A histidine stands partway along a helix of the flavin reductase from Micromonospora, with a ring that can both form hydrogen bonds and lie flat against a neighbor. This protein is our target, and the binder is a nanobody. All structures and binding effects here are model predictions, so experiments might tell a different story.

The target sequence: MPRYRPHVAARPSWRCRVCGVAWPCSPARLALLGEYRHDRTALLIYLGTLLHEAMTDLAGLSERASPPSRPGGREAPGELSHRFLTWAKARDS

The starting nanobody: EVQLVESGGGVVQPGGSLRLSCAASGFSISDSLLYWYRQAAGIERELIASIYFFGKTKYVDSVKGRFTISRDNSENTMYLQMNSLRAEDTGLYYCAAITLTDDRAGALYWGQGTLVTVSS

Folding the sequences together gives this model.
């Protein structure tokens, strides 16, 4: 069998290790929805944990002093929150 | 209506201390990710401290050991204790919350900010 790499995030970039796009990519989202199909609250808590880590990594929490980045190199907190959480919102009453 | 209101900012000498408060209304902080950000003049707003469920906390290296984030779920309020303040800590301090439950999951709310000035 060829080596398989699941659609997980690379750190500190938070890009999918398989697709290269911003994580969670579509395959990761589908896998997570399937895994948590009976417990949407647990999914949201898990994604919140990852968002917390991503915000630490991406939003300028660098160990070394960095010059200000250009806007295109940094995602706003609202964009990041949307990226991680809003696709997973519960849709029921 | 969701609202975050910071208080406790002011002018302090280097080495001094301040305690910031962030009072939340319209949602429960117990089900939210909670953050403190700061913004110095001419610099983008930076995340400096976070508190997750059950008291797990993270800090940017420049404030570790000097700042302590905490929360009181019964008062629906988050705090930032700032000790050993330095001139580089001067800025506007914002609290932020991301709700994780109900139909508002992923919504990001900001306070209006409280000014901290560290000067001799």
């Amino acid at each position: 069998m060829p080596r398989y790499r699941p659609h997980v995030a690379a750190r500190p970039s938070w890009r999918c290790r398989v697709c290269g796009v911003a994580w969670p990519c579509s395959p990761a989202r589908l896998a997570l929805l399937g895994e948590y199909r009976h417990d949407r609250t647990a999914l949201l808590i898990y994604l919140g944990t990852l968002l917390h880590e991503a915000m630490t990594d991406l939003a300028g929490l660098s160990e070394r002093a960095s010059p200000p980045s250009r806007p295109g190199g940094r995602e706003a907190p609202g964009e990041l929150s949307h990226r991680f959480l809003t696709w997973a919102k519960a849709r029921d009453s | 209506e969701v609202q975050l209101v910071e208080s406790g900012g002011g002018v302090v000498q280097p080495g001094g201390s301040l305690r910031l408060s962030c009072a939340a209304s319209g949602f429960s902080i117990s089900d939210s990710l909670l953050y403190w950000y700061r913004q110095a003049a001419g610099i983008e707003r930076e995340l400096i401290a976070s508190i997750y469920f059950f008291g797990k906390t993270k800090y940017v290296d420049s404030v570790k050991g000097r700042f302590t984030i905490s929360r009181d779920n019964s008062e629906n309020t988050m705090y930032l204790q700032m000790n050993s303040l330095r001139a580089e800590d001067t800025g506007l301090y914002y609290c932020a919350a991301i709700t994780l439950t109900d139909d508002r999951a992923g919504a990001l709310y900001w306070g209006q900010g409280t000014l901290v000035t560290v000067s001799s």

Numbering runs sequentially along each chain, with no antibody scheme. Each replacement is made in the nanobody and judged against the working design, meaning the best so far.

Is binding stronger or weaker with Leu100Trp, in the CDR3 loop? The starting design has no reliable pose, so the leucine's partners are unknown. The prediction is weaker. The variant cannot be placed reliably either, leaving no contacts to explain why.

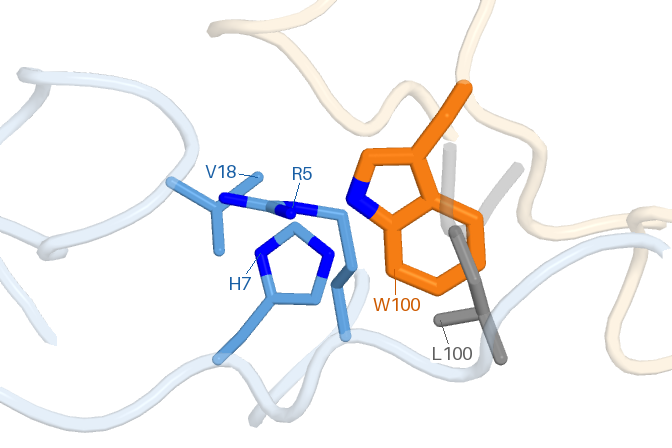
Leu100Trp near target Arg5, His7 and Val18, with the old binder laid onto the new pose, the old side chain gray, the new one orange and target residues blue. Only one of the repeated predictions is pictured each time, with dashes for its possible hydrogen bonds; some don't hold up in repeat predictions, and the text doesn't count them.

Does Leu108Thr, at another CDR3 leucine with unknown partners, loosen the hold on the target? Yes, the modelled hold is reduced. The pose remains uncertain, and so does the cause.

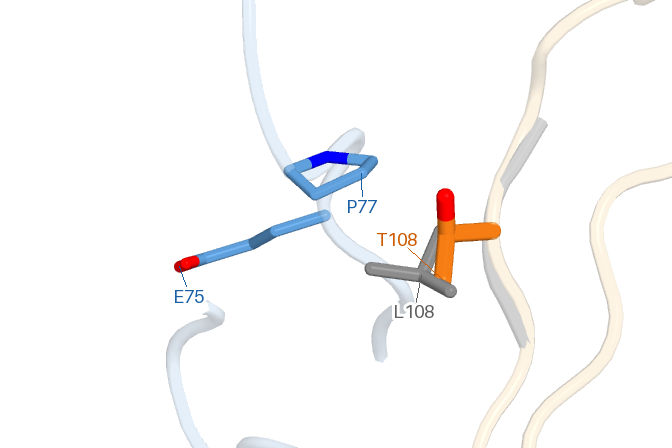
Leu108Thr near target Glu75 and Pro77, with the old binder laid onto the new pose.

If only improvements are worth keeping, does Tyr52Arg qualify? This CDR2 tyrosine has no dependable contacts to go on. The replacement does not qualify: predicted binding goes down, again without a pose to interpret.

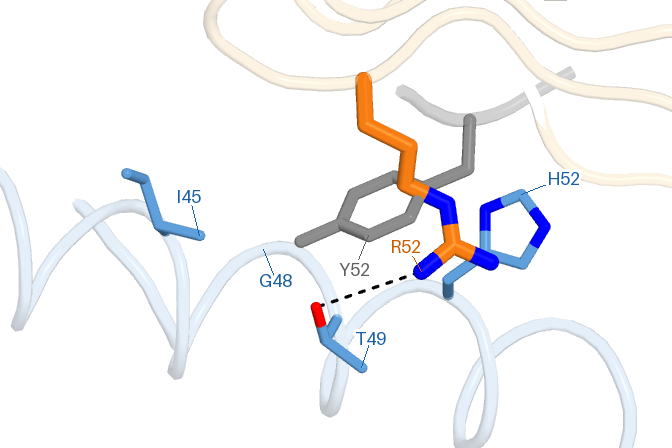
Tyr52Arg beside target Ile45, Gly48, Thr49 and His52.

Is Ala105Gly, which removes a methyl group of unknown role from CDR3, harmful or helpful? It is predicted to be harmful. Glycine may make the loop floppier, but there is no trustworthy pose to check.

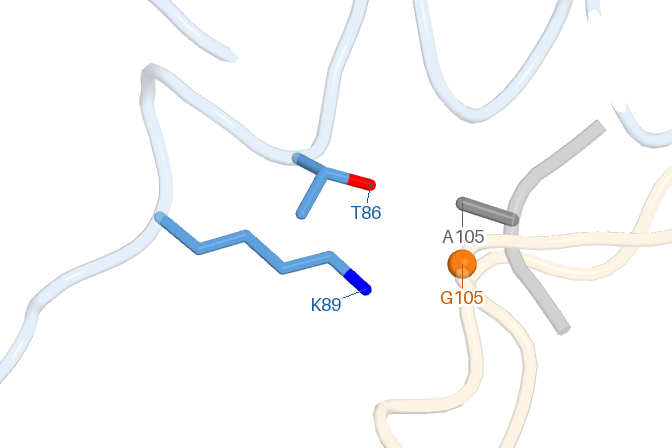
Ala105Gly near target Thr86 and Lys89, with the old binder laid onto the new pose.

Would Asp102Leu, at a CDR3 aspartate whose partners are also unknown, mature affinity? Yes, predicted affinity rises greatly, and this becomes the working design. A clear pose appears, with the leucine against target Arg40 and its backbone hydrogen-bonded to that of target Ala90. Leucine plausibly suits the hydrocarbon stretch of the arginine.

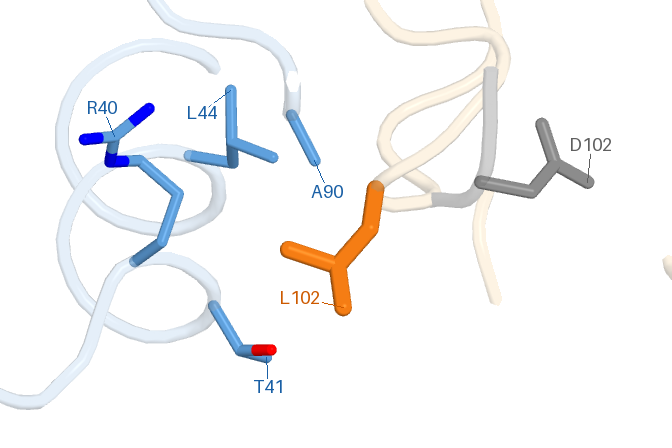
Asp102Leu among target Arg40, Thr41, Leu44 and Ala90.

Does Ser50Gly make binding stronger or weaker? This CDR2 serine touches target His52 and hydrogen-bonds to it. Binding is computed to be stronger, and the replacement stays. Glycine hardly meets the histidine, which now bonds to binder Tyr35. Binder Lys58 gains contact with target Glu53 but loses a bond to Thr56. Removing the side chain may let the histidine settle against a better partner.

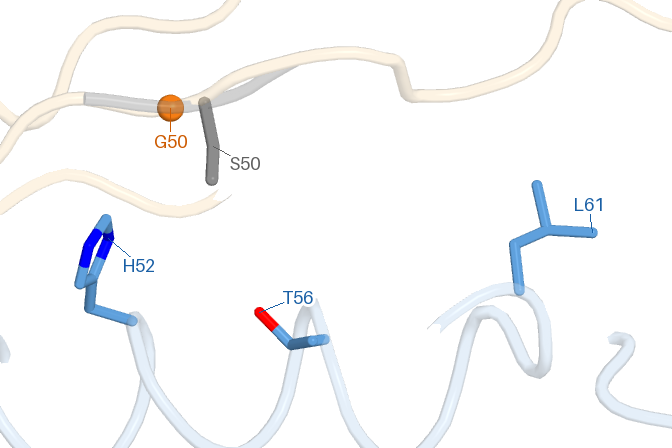
Ser50Gly with target His52, Thr56 and Leu61.

Does Gly50Thr weaken the grip, given that the glycine only grazes target His52? Yes, the predicted grip weakens sharply. Threonine touches and bonds to the histidine much as serine does, while binder Tyr52 loses its bonds to the target backbone. Free space here seems worth more than a hydrogen bond.

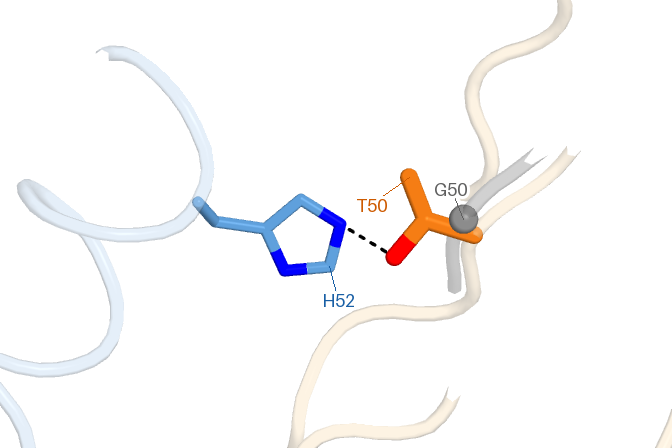
Gly50Thr beside target His52.

Does Leu33Phe earn a place? The CDR1 leucine rests on target Gly48 and Leu51. The answer is no, as computed binding falls steeply. The ring meets target Gly48, Thr49 and His52 but leaves Leu51, and binder Tyr52 loses its bonds to the target backbone. The extra bulk probably crowds its neighbors.

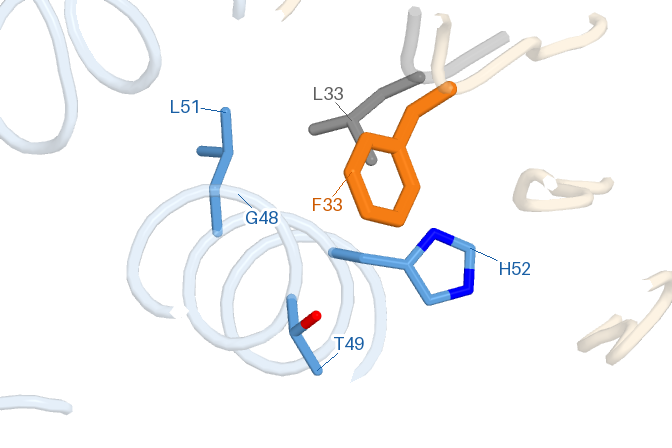
Leu33Phe against target Gly48, Thr49, Leu51 and His52.

Does Tyr52Val help or harm the complex? The tyrosine lies across target Gly48, Thr49 and His52, hydrogen-bonding to Thr49 and to the backbones of Ile45 and Thr49. The predicted harm is large. The nanobody takes a different pose, with valine against target Thr41, Leu44 and Ile45, suggesting that a branched, nonpolar side chain cannot support the earlier arrangement.

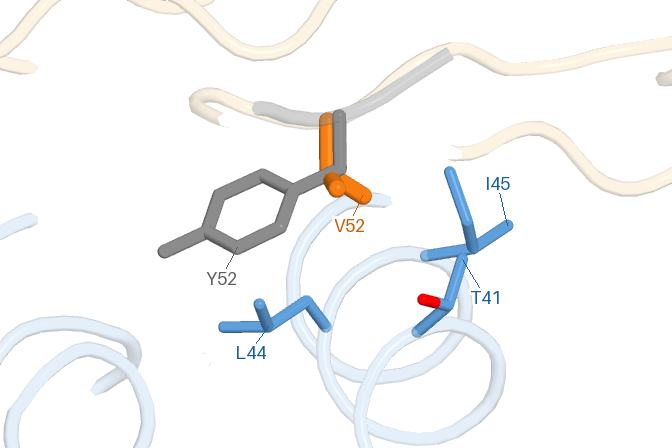
Tyr52Val near target Thr41, Leu44 and Ile45, with the old binder laid onto the new pose.

Is Tyr35Arg an affinity-maturing change? This CDR1 tyrosine presses on target His52 and Met55 and hydrogen-bonds to the histidine. The replacement badly erodes predicted affinity, and no reliable pose survives. A flexible, charged chain is probably a poor substitute for the ring.

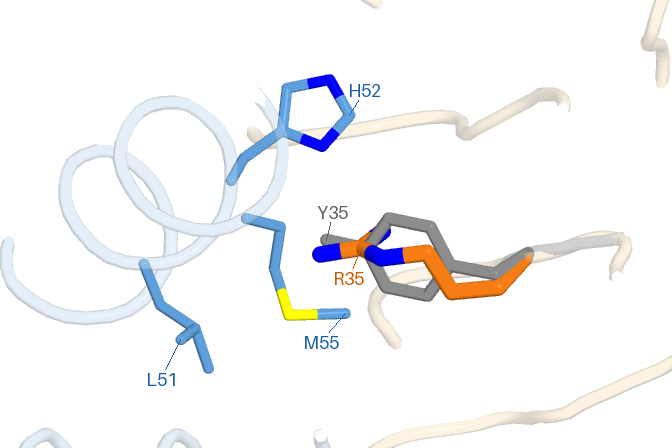
Tyr35Arg laid onto the earlier pose, near target Leu51, His52 and Met55.

Which word fits binding after Gly106Gln, stronger or weaker? The backbone of this CDR3 glycine hydrogen-bonds to target Ser81. The prediction is much weaker, and the pose becomes uncertain. That close approach may leave no room for a side chain.

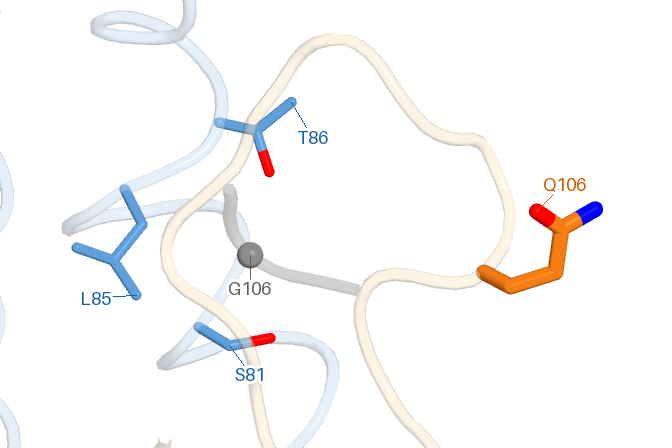
Gly106Gln laid onto the earlier pose, near target Ser81, Leu85 and Thr86.

Does Tyr35Phe, which removes the hydroxyl from the tyrosine bonded to target His52, reduce the hold? Yes, the modelled hold is reduced. The ring still meets target His52 and Met55, but the hydrogen bond is gone, as are those from binder Tyr52 to the target backbone. The hydroxyl likely helps align the interface.

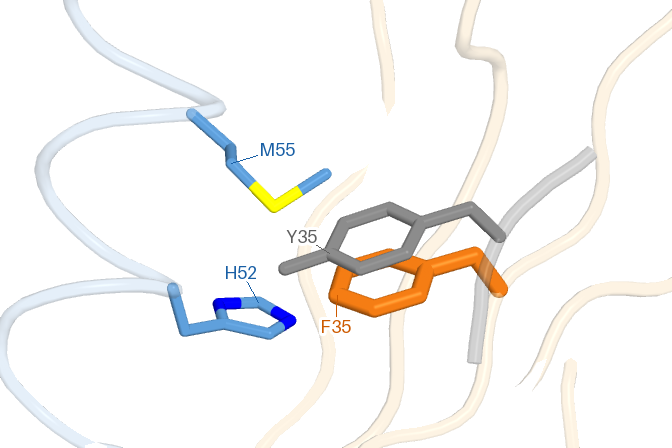
Tyr35Phe beside target His52 and Met55.

Does Lys58Arg make the cut? The CDR2 lysine lies along target His52, Glu53 and Thr56, forming a salt bridge with the glutamate. This design misses the cut, since predicted binding drops. Arginine still touches the histidine and threonine but loses the bridge, so positive charge alone appears insufficient.

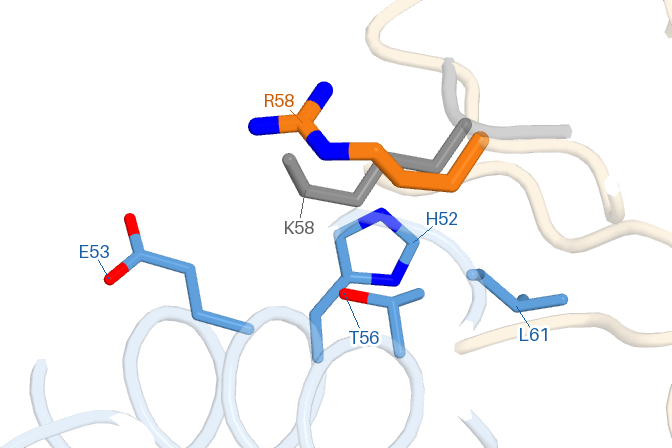
Lys58Arg with target His52, Glu53, Thr56 and Leu61.

Is Leu102Arg harmful or helpful? The leucine contacts target Arg40 and Ala90, with a backbone bond to the latter. The prediction is roughly neutral, and leucine stays. Arginine touches target Leu44 and Ala90 and keeps the backbone bond, which suggests that either side chain offers enough hydrocarbon.

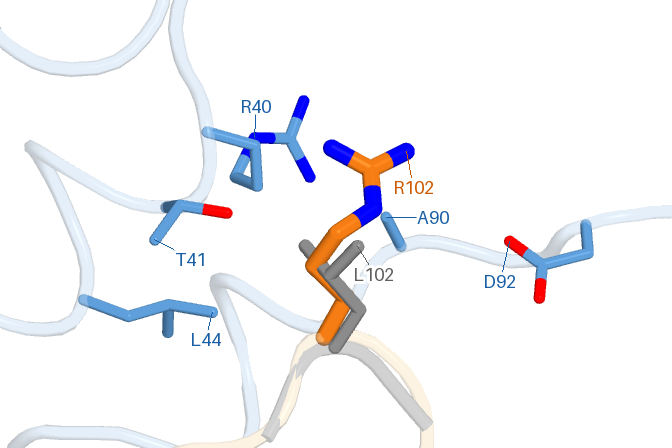
Leu102Arg among target Arg40, Thr41, Leu44, Ala90 and Asp92.

Would Tyr52Asn count as affinity maturation? The tyrosine spans target Gly48, Thr49 and His52 and bonds to Ile45 and Thr49. Predicted affinity does improve, and asparagine joins the working design. It touches only target His52, while binder Phe53 gains contact with target Gly48 and Thr49. A compact polar residue may let that ring reach the helix while preserving the pose, which valine does not.

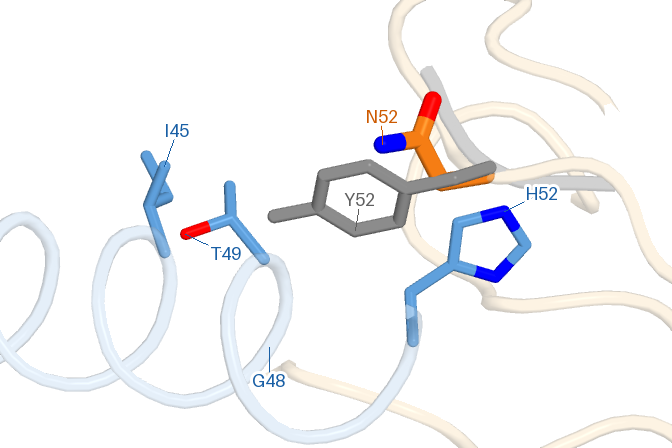
Tyr52Asn beside target Ile45, Gly48, Thr49 and His52.

Is binding stronger or weaker with Lys58Ser? The lysine still touches target His52 and Thr56 and pairs with Glu53, but now also sits near the target's positively charged Arg11. Computed binding is weaker. Serine touches and hydrogen-bonds to target Thr56, yet losing the salt bridge probably outweighs any relief from repulsion.

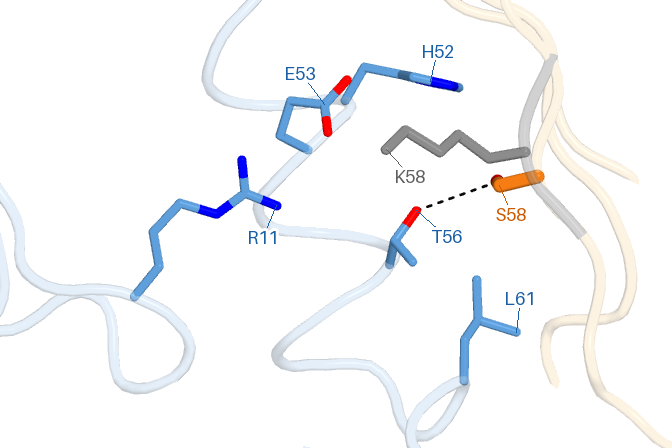
Lys58Ser with target Arg11, His52, Glu53, Thr56 and Leu61.

Does Leu33Thr loosen the hold where leucine covers target Gly48 and Leu51? Yes, the predicted hold is far looser, with no dependable pose. Threonine is probably too short and polar for a spot where phenylalanine seems too bulky.

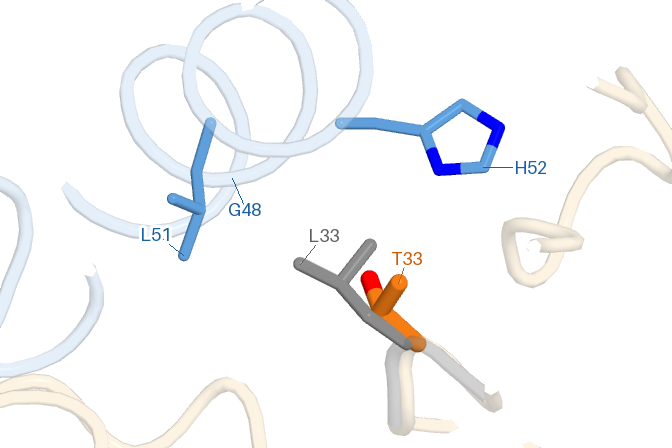
Leu33Thr laid onto the earlier pose, near target Gly48, Leu51 and His52.

The best design overall carries Ser50Gly/Tyr52Asn/Asp102Leu and is predicted to bind far better than the start, with a well-defined interface.

Its sequence: EVQLVESGGGVVQPGGSLRLSCAASGFSISDSLLYWYRQAAGIERELIAGINFFGKTKYVDSVKGRFTISRDNSENTMYLQMNSLRAEDTGLYYCAAITLTLDRAGALYWGQGTLVTVSS

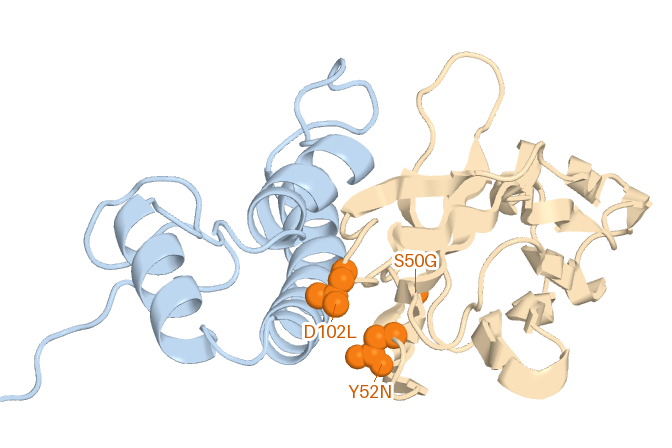
The whole final complex, with the target pale blue, the binder pale orange and side chains that differ from the start as orange spheres.

So what does this target want? Around its His52, the predictions favor a nanobody with both ring and hydroxyl at Tyr35, open space at Gly50 and a compact polar side chain at Asn52. Along the same helix, they favor a medium-sized hydrophobic Leu33 over target Gly48 and Leu51, and Lys58 paired with target Glu53. Binder Phe53 and Phe54 add modelled packing on target Ile45 and Thr49, though neither is varied here.

In CDR3, the predictions favor leucine or arginine over aspartate at 102, and glycine at 106 beside target Ser81. They also favor keeping the binder's nonpolar Leu100, Ala105 and Leu108, which in the final model meet target Leu85, Leu44 and Pro77 respectively. The nanobody changes to avoid are filling the space at 50, putting valine or arginine at 52, resizing Leu33, and giving up the hydrogen bond of Tyr35 or the salt bridge of Lys58.